Mutating an antibody against a Jaapia argillacea DUF3224 protein

A tryptophan on a strand, with a methionine and a second tryptophan nearby, marks this otherwise largely polar site on the DUF3224 domain-containing protein of Jaapia argillacea MUCL 33604. Every structure and outcome here is computed, and none is measured.

Target sequence: MPSIYTSTVMNKWDEDQTIEDTPRVTPAHAIFDLPEVKGKTATELIMSHLPDGNAAYVYAETITAEDFDGKKGSFIVQGSGIWDGKEHKATGTFEVVEGSGTGELKGIKGKGFSENTPKHGYRFEVTF

Starting antibody Fv: VH: QVQLVQSGAEVKKPGSSVKVSCKASGYTISRYGIHWVRQAPGQGLEWMGWIFLYFRYTQYNEKFKGRVTITADKSTSTAYMELSSLRSEDTAVYYCARERKDDFYWGQGTTVTVSS VL: DIQMTQSPSSLSASVGDRVTITCKASQNIDKLLAWYQQKPGKAPKSLISSASTLVSGVPSRFSGSGSGTDFTLTISSLQPEDFATYFCQQFDSNPYTFGQGTKVEIK

Predicted starting complex, target first:
């Protein structure tokens, strides 16, 4: 089964600025546009910022799409990743929260990856 | 106090470039998005693009892609917008703005006039 | 791009009047909308964030409501300093877009 791919376009990044020191832990809220699935995210993250500019993060994310492999609906993923502050790249993995699918995406399950080829995006390995 | 202070007014000839600066104070510039918005005389506001320096992330309004470059320098706490191949319709007030939740803090604006 | 359609384009009102300005988005933007006030020669000033949250320091006569596609800015009792142009802006999708503006003139 071919992988489903979408690039990510950062629309909004709202991070708690009351904690200034490094290392630090800060919550963040983000919105990404997902052009290849005609979708968007609502993302809640916990960022662990390091003094060298790298970070590690965990997140939960609602994905809403008009064209997820031809299907309309929403689902939730949970994952983690690493921000490489020298290369300015994020990589990570996530899993679909079973039972979170709505609409034509009801029953979606599986996993995915945050990758940087051809550009930053998500690659999904899911079943319905 | 969060402040965004922009460079002074500029008069430019068609075909040239302009680079507007936006000095941020009262916060760490790399931790917030900085947006650029322009307003032509008697017109509404038009979003040009943004930078989030921590992520080295930039995005441009497609209308300006190829002519606009947005950068920032953490050491001087200053963001920049450069617009090339200027035309008379680029005459406008150019604003920098810091993203907050669902609104902006605005700089005072920089008037750029493009005329022969 | 998301179109933001503001109405009316202008209005005249007396001090003390209740003023209502509407903004319609071409698609659902949830509550990702701001209202700004702009006086001649000045930068825009935030009034309302997230459709309904009053920005700190803004007088309580200003309020916002709505979600989805239809949004309203209300000035409950117009004051002389409220002469300005008002804009909505969506924060749902890039490019961020603004309403065309509503000019409020005091009689």
């Amino acid at each position: 089964m071919p992988s489903i791919y979408t690039s990510t376009v950062m629309n909004k990044w709202d991070e708690d600025q009351t904690i200034e020191d490094t290392p630090r832990v800060t919550p963040a809220h983000a919105i990404f546009d997902l052009p290849e699935v005609k979708g968007k995210t609502a993302t809640e993250l916990i960022m662990s910022h390091l003094p060298d500019g790298n970070a590690a993060y965990v997140y939960a994310e609602t994905i809403t799409a008009e064209d997820f492999d031809g299907k309309k609906g929403s689902f939730i993923v949970q994952g983690s990743g690493i921000w490489d502050g020298k290369e300015h790249k994020a990589t990570g993995t996530f899993e679909v929260v079973e039972g979170s699918g709505t609409g034509e995406l009801k029953g979606i399950k599986g996993k995915g990856f945050s990758e940087n080829t051809p550009k930053h995006g998500y690659r999904f390995e899911v079943t319905f | 106090q969060v402040q965004l202070v922009q460079s002074g007014a500029e008069v430019k000839k068609p075909g040239s470039s302009v680079k507007v600066s936006c000095k941020a104070s009262g916060y760490t510039i790399s931790r917030y998005g900085i947006h650029w918005v322009r307003q032509a005389p008697g017109q509404g506001l038009e979003w040009m693009g943004w930078i989030f320096l921590y992520f080295r992330y930039t995005q441009y309004n497609e209308k300006f892609k190829g002519r606009v470059t947005i950068t920032a320098d953490k050491s001087t706490s200053t963001a920049y917008m450069e617009l090339s191949s200027l035309r008379s319709e680029d005459t406008a007030v150019y604003y920098c703005a810091r993203e907050r939740k669902d609104d902006f803090y605005w700089g005072q604006g920089t008037t750029v006039t493009v005329s022969s | 791009d998301i179109q933001m359609t503001q109405s009316p384009s202008s209005l005249s009102a007396s001090v003390g009047d209740r003023v209502t300005i509407t903004c319609k988005a071409s698609q659902n933007i949830d509550k990702l909308l701001a209202w700004y006030q702009q006086k001649p020669g000045k930068a825009p000033k935030s009034l309302i964030s997230s459709a309904s949250t009053l920005v700190s320091g803004v007088p309580s006569r200003f309020s916002g409501s709505g979600s989805g596609t239809d949004f309203t800015l209300t000035i409950s009792s117009l004051q002389p300093e409220d002469f300005a142009t008002y804009f909505c802006q969506q924060f749902d999708s890039n490019p961020y877009t603004f309403g065309q503006g509503t000019k409020v003139e005091i009689k």

Numbering is sequential along each chain. Initially, heavy-chain CDR-H2 covers target M10, W13 and W83, CDR-H1 meets Q17, CDR-H3 pairs with K12, and light-chain CDR-L3 reaches N11 and K40. Each step mutates the parent, the best design so far, which is replaced only when bettered.

What do heavy-chain Y57H in CDR-H2 and light-chain D92W in CDR-L3 do? The modelled interface improves, and both are kept. Histidine preserves tyrosine's packing and hydrogen bond at target M10. Tryptophan trades a salt bridge with target K40 for packing against K40 and I31. That added nonpolar contact may explain the gain, though neither mutation is tested alone.

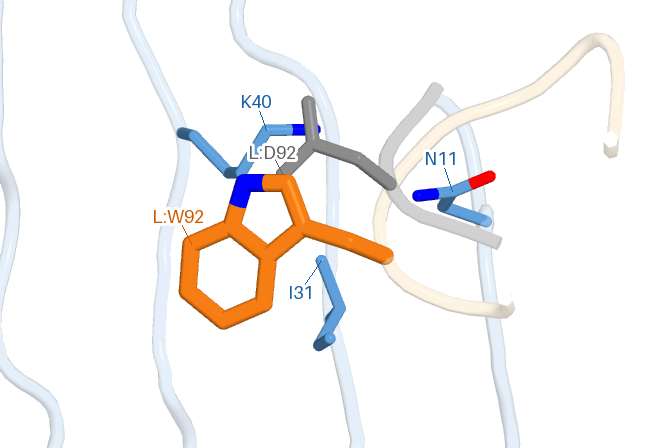
Light-chain D92W, with the old side chain gray, the new one orange, and target N11, I31 and K40 blue. The close-ups each come from a single predicted structure, whose polar contacts are dashed; the description keeps to bonds found in a majority of the models.

What follows from light-chain W92L and S93D, neighbours in CDR-L3? Predicted affinity hardly moves, so the parent stays. Leucine holds target K40 but loses I31. Aspartate replaces serine's hydrogen bond to K40 with a salt bridge and bonds to target N11, but sits near the like-charged target D33. Gains and losses plausibly cancel.

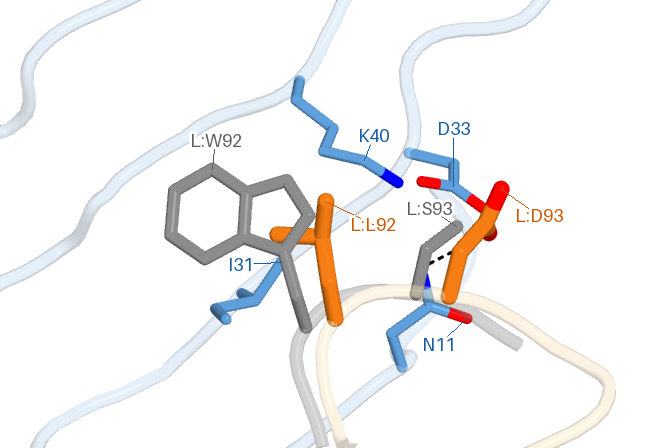
Light-chain W92L and S93D beside target N11, I31, D33 and K40.

How does heavy-chain E99Q in CDR-H3 fare with light-chain Y96E in CDR-L3? The model finds little difference, and neither is kept. Glutamine gives up the salt bridge to target K12, and glutamate loses tyrosine's hydrogen bond to the target N11 backbone. Both contacts seem dispensable in this parent.

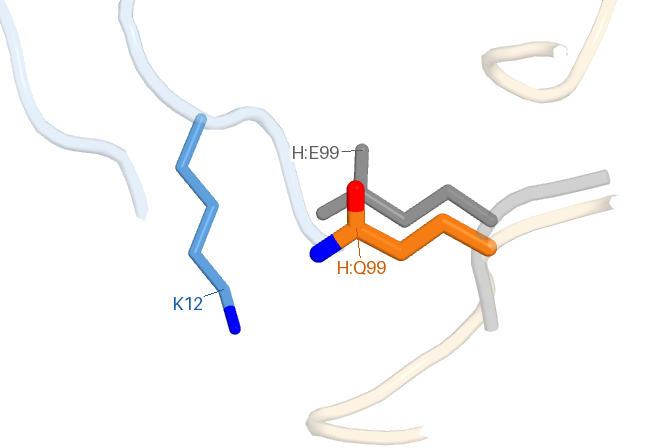
Heavy-chain E99Q beside target K12.

What happens with heavy-chain F55L in CDR-H2 and light-chain N94F in CDR-L3? The design is far less likely to bind, by the model, and is dropped. In the parent, the heavy-chain phenylalanine nestles among target M10, W13 and W83, while the light-chain asparagine hydrogen-bonds to target N11. The mutant cannot be placed reliably, so either disturbance could be responsible.

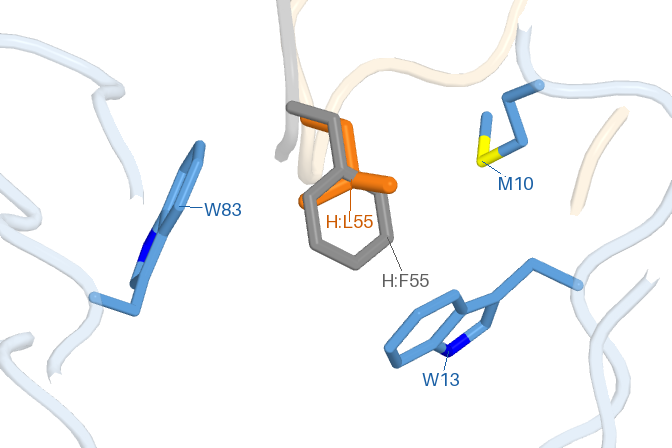
Heavy-chain F55L with target M10, W13 and W83.

What is the effect of heavy-chain R31N in CDR-H1 and R100Y in CDR-H3? Predicted affinity increases, giving a new parent. Asparagine stays against target Q17, adds a hydrogen bond to E20, and removes a positive charge near target R24. Relief of repulsion is a reasonable inference. Heavy-chain position 100 makes no lasting contact before or after, but could act indirectly.

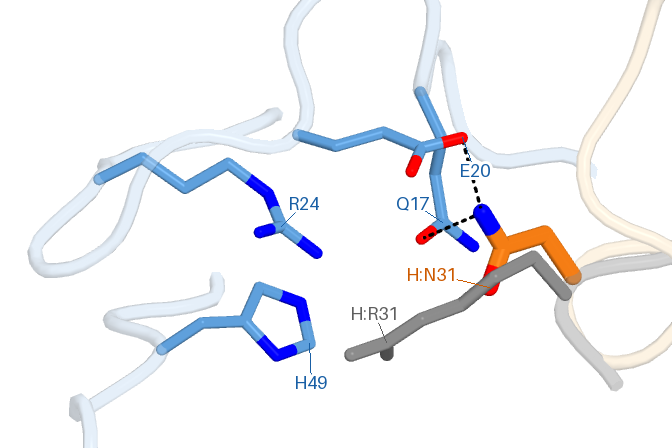
Heavy-chain R31N among target Q17, E20, R24 and H49.

Where do heavy-chain F55N and light-chain Y96F lead? The modelled interface deteriorates sharply, and both are discarded. The small, polar asparagine leaves target M10, W13 and W83 for H88, and the antibody shifts. The new light-chain phenylalanine rests on target N11, which tyrosine only grazed. Losing the hydrophobic cluster is the likelier cause.

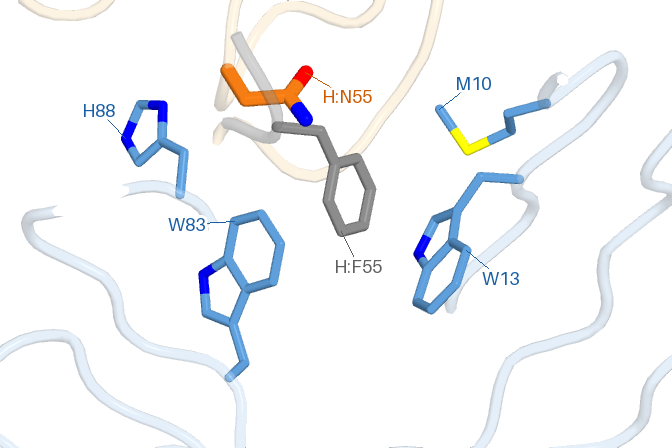
Heavy-chain F55N with target M10, W13, W83 and H88.

What about heavy-chain N31T with F55M? The pair is predicted to impair binding severely and is rejected. Threonine still touches target Q17 but loses the hydrogen bonds to Q17 and E20. Methionine reaches the same partners as phenylalanine, though a flexible chain may fit them less well than a flat ring. The two effects cannot be separated.

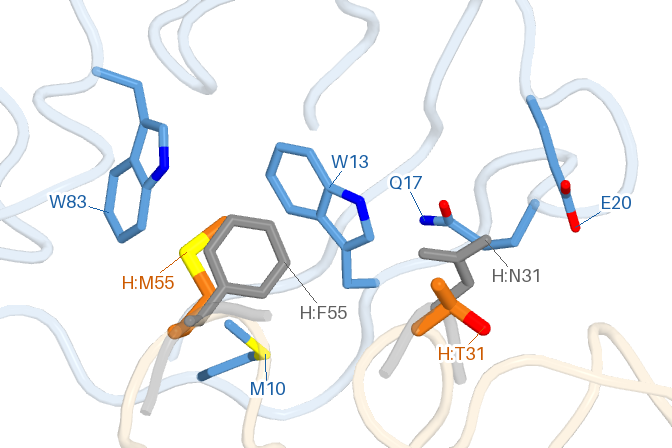
Heavy-chain F55M and N31T with target M10, W13, Q17, E20 and W83.

How does CDR-H2 respond to heavy-chain Y54R and R56H? Predicted binding is about level, and the parent stands. The new arginine exchanges tyrosine's contacts with target H49 and W83 for a salt bridge to E15, although it also approaches the positive target R24. Histidine keeps the packing on target H88. The exchange appears roughly even.

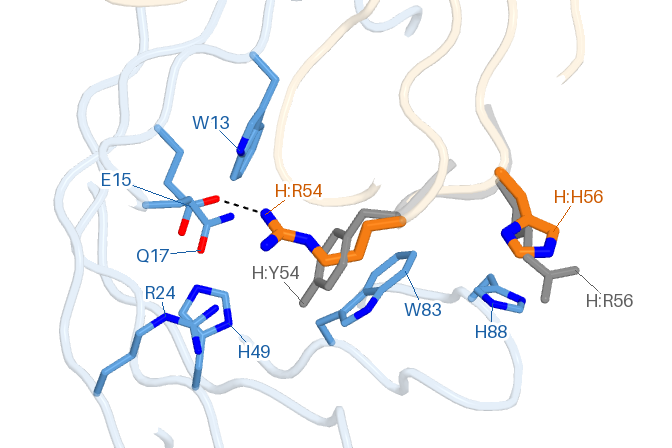
Heavy-chain Y54R and R56H near target E15, R24, H49, W83 and H88.

What comes of heavy-chain W50N and F55Y, also in CDR-H2? Predicted affinity decreases, so neither is retained. Asparagine loses tryptophan's packing on target M10 and N11. Tyrosine keeps the hydrophobic contacts and adds a hydrogen bond to target E15, but the antibody settles differently. The missing tryptophan may be the cost, though the added hydroxyl could contribute.

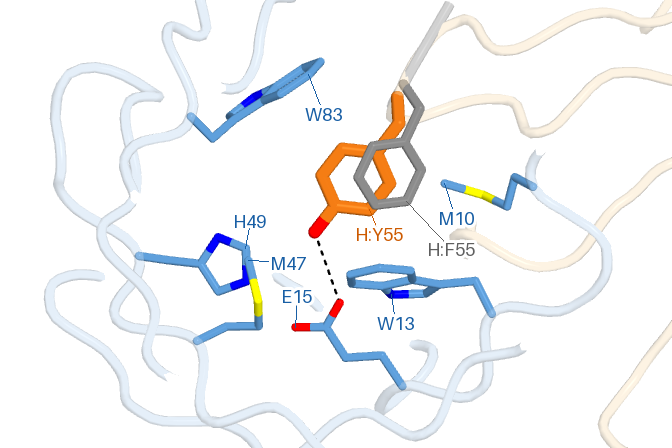
Heavy-chain F55Y among target M10, W13, E15, M47, H49 and W83.

What if heavy-chain N31T comes with R56Y? By the model, binding becomes much less likely, and the parent remains. Threonine again loses the hydrogen bonds to target Q17 and E20, while tyrosine lies against target H88 as arginine did. Two large setbacks now share N31T, which casts suspicion on it without isolating it.

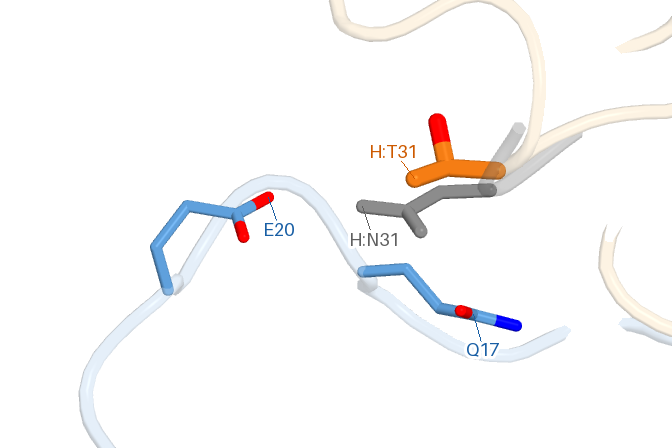
Heavy-chain N31T beside target Q17 and E20.

How does heavy-chain E99Q combine with light-chain L32F in CDR-L1? The modelled interface is neither better nor worse, and the mutations are set aside. Here glutamate and glutamine alike only brush target K12. Phenylalanine adds target I31 to leucine's contact with K40, with no evident benefit.

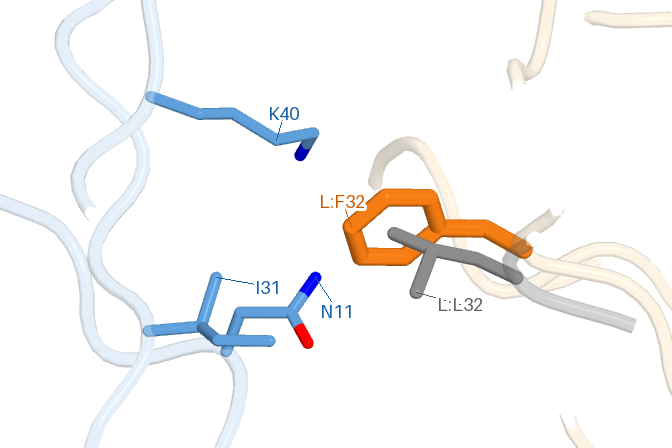
Light-chain L32F near target N11, I31 and K40.

What do light-chain L32Y and Y96R bring? They are predicted to improve binding, and both join the parent. The new tyrosine leaves target K40 to lie against K12 and I31 and hydrogen-bond to H29, a bond phenylalanine's ring could not supply. Arginine turns a glancing contact into hydrogen bonds with the backbone and side chain of target N11. These gains apparently outweigh its closeness to the positive target K12.

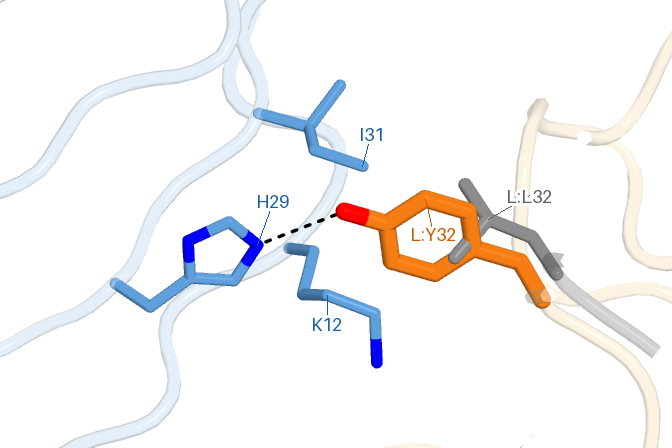
Light-chain L32Y with target K12, H29 and I31, the old binder overlaid on the new pose.

What results from heavy-chain T28N in CDR-H1 and R56T? Predicted affinity holds steady, and the parent is unchanged. Asparagine keeps the hydrogen bond to target E20 and adds some packing, while the new threonine still meets target H88. The preserved contacts fit the flat result.

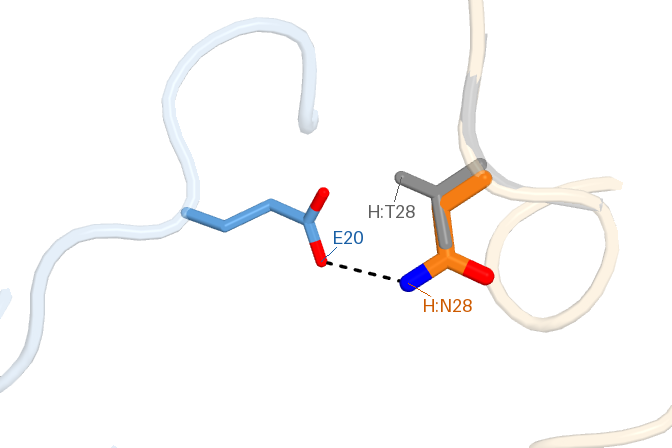
Heavy-chain T28N beside target E20.

What happens when light-chain W92D and R96Y restore two starting residues? Predicted affinity decreases steeply, and the step is abandoned. Aspartate regains the salt bridge to target K40 but loses the packing on I31 and K40 and a backbone bond to N11. Tyrosine scarcely reaches target N11, and light-chain Y32 loses its bond to target H29. One salt bridge seems poor compensation.

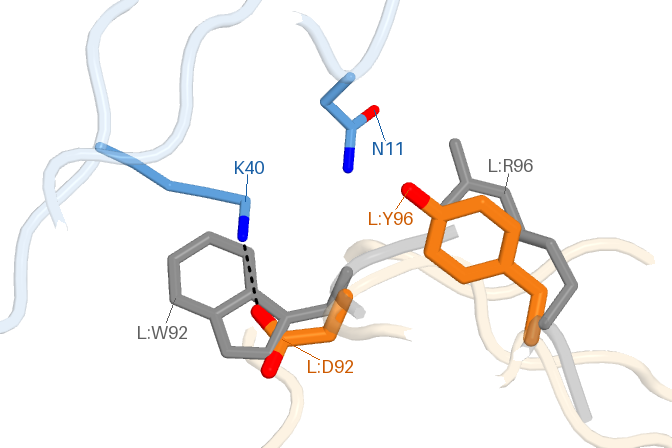
Light-chain W92D and R96Y with target N11 and K40, the old binder overlaid on the new pose.

How do heavy-chain N31Y and F55L fare? The modelled interface deteriorates greatly, and neither is adopted. Tyrosine lies against target Q17 and E20 without asparagine's hydrogen bond. Leucine retains phenylalanine's partners, but neighbouring heavy-chain Y54 moves from target W83 to H49. The lost bond, a poorer hydrophobic fit, or both could be responsible.

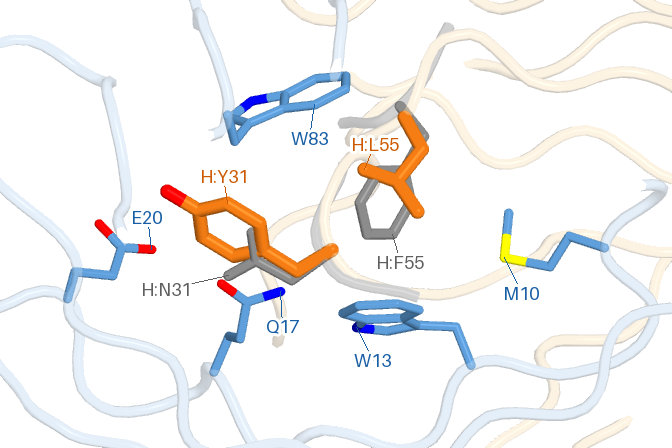
Heavy-chain F55L and N31Y with target M10, W13, Q17, E20 and W83.

The best design overall carries heavy-chain R31N, Y57H and R100Y with light-chain L32Y, D92W and Y96R. Its interface is modelled with confidence, and it is predicted to bind far better than the start.

Final sequence: VH: QVQLVQSGAEVKKPGSSVKVSCKASGYTISNYGIHWVRQAPGQGLEWMGWIFLYFRHTQYNEKFKGRVTITADKSTSTAYMELSSLRSEDTAVYYCAREYKDDFYWGQGTTVTVSS VL: DIQMTQSPSSLSASVGDRVTITCKASQNIDKYLAWYQQKPGKAPKSLISSASTLVSGVPSRFSGSGSGTDFTLTISSLQPEDFATYFCQQFWSNPRTFGQGTKVEIK

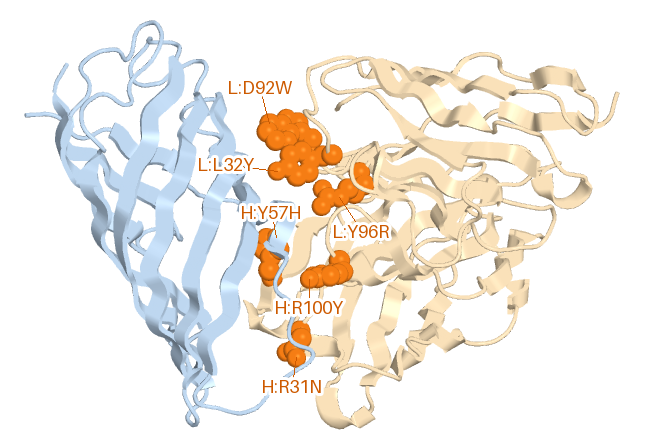
The final complex, with the target pale blue, the binder pale orange, and side chains that differ from the start as orange spheres.

What, then, does this target want? Since mutations came in pairs, single-position lessons are inferences. The predictions favor aromatic heavy-chain W50, F52 and F55 over the patch formed by target M10, W13 and W83, and heavy-chain N31 hydrogen-bonding to target E20. They favor light-chain W92 for packing on target I31 and K40, and light-chain Y32 and R96 for hydrogen bonds to target H29 and N11. Acidic heavy-chain E99 and D102 pair with target K12, although E99 appears replaceable, as do heavy-chain T28, Y54 and R56.

The predictions argue against replacing heavy-chain F55, since every pair that did so lost ground. They also disfavor the designs with threonine or tyrosine at heavy-chain 31, asparagine at heavy-chain 50, or light-chain 92 and 96 returned together to aspartate and tyrosine.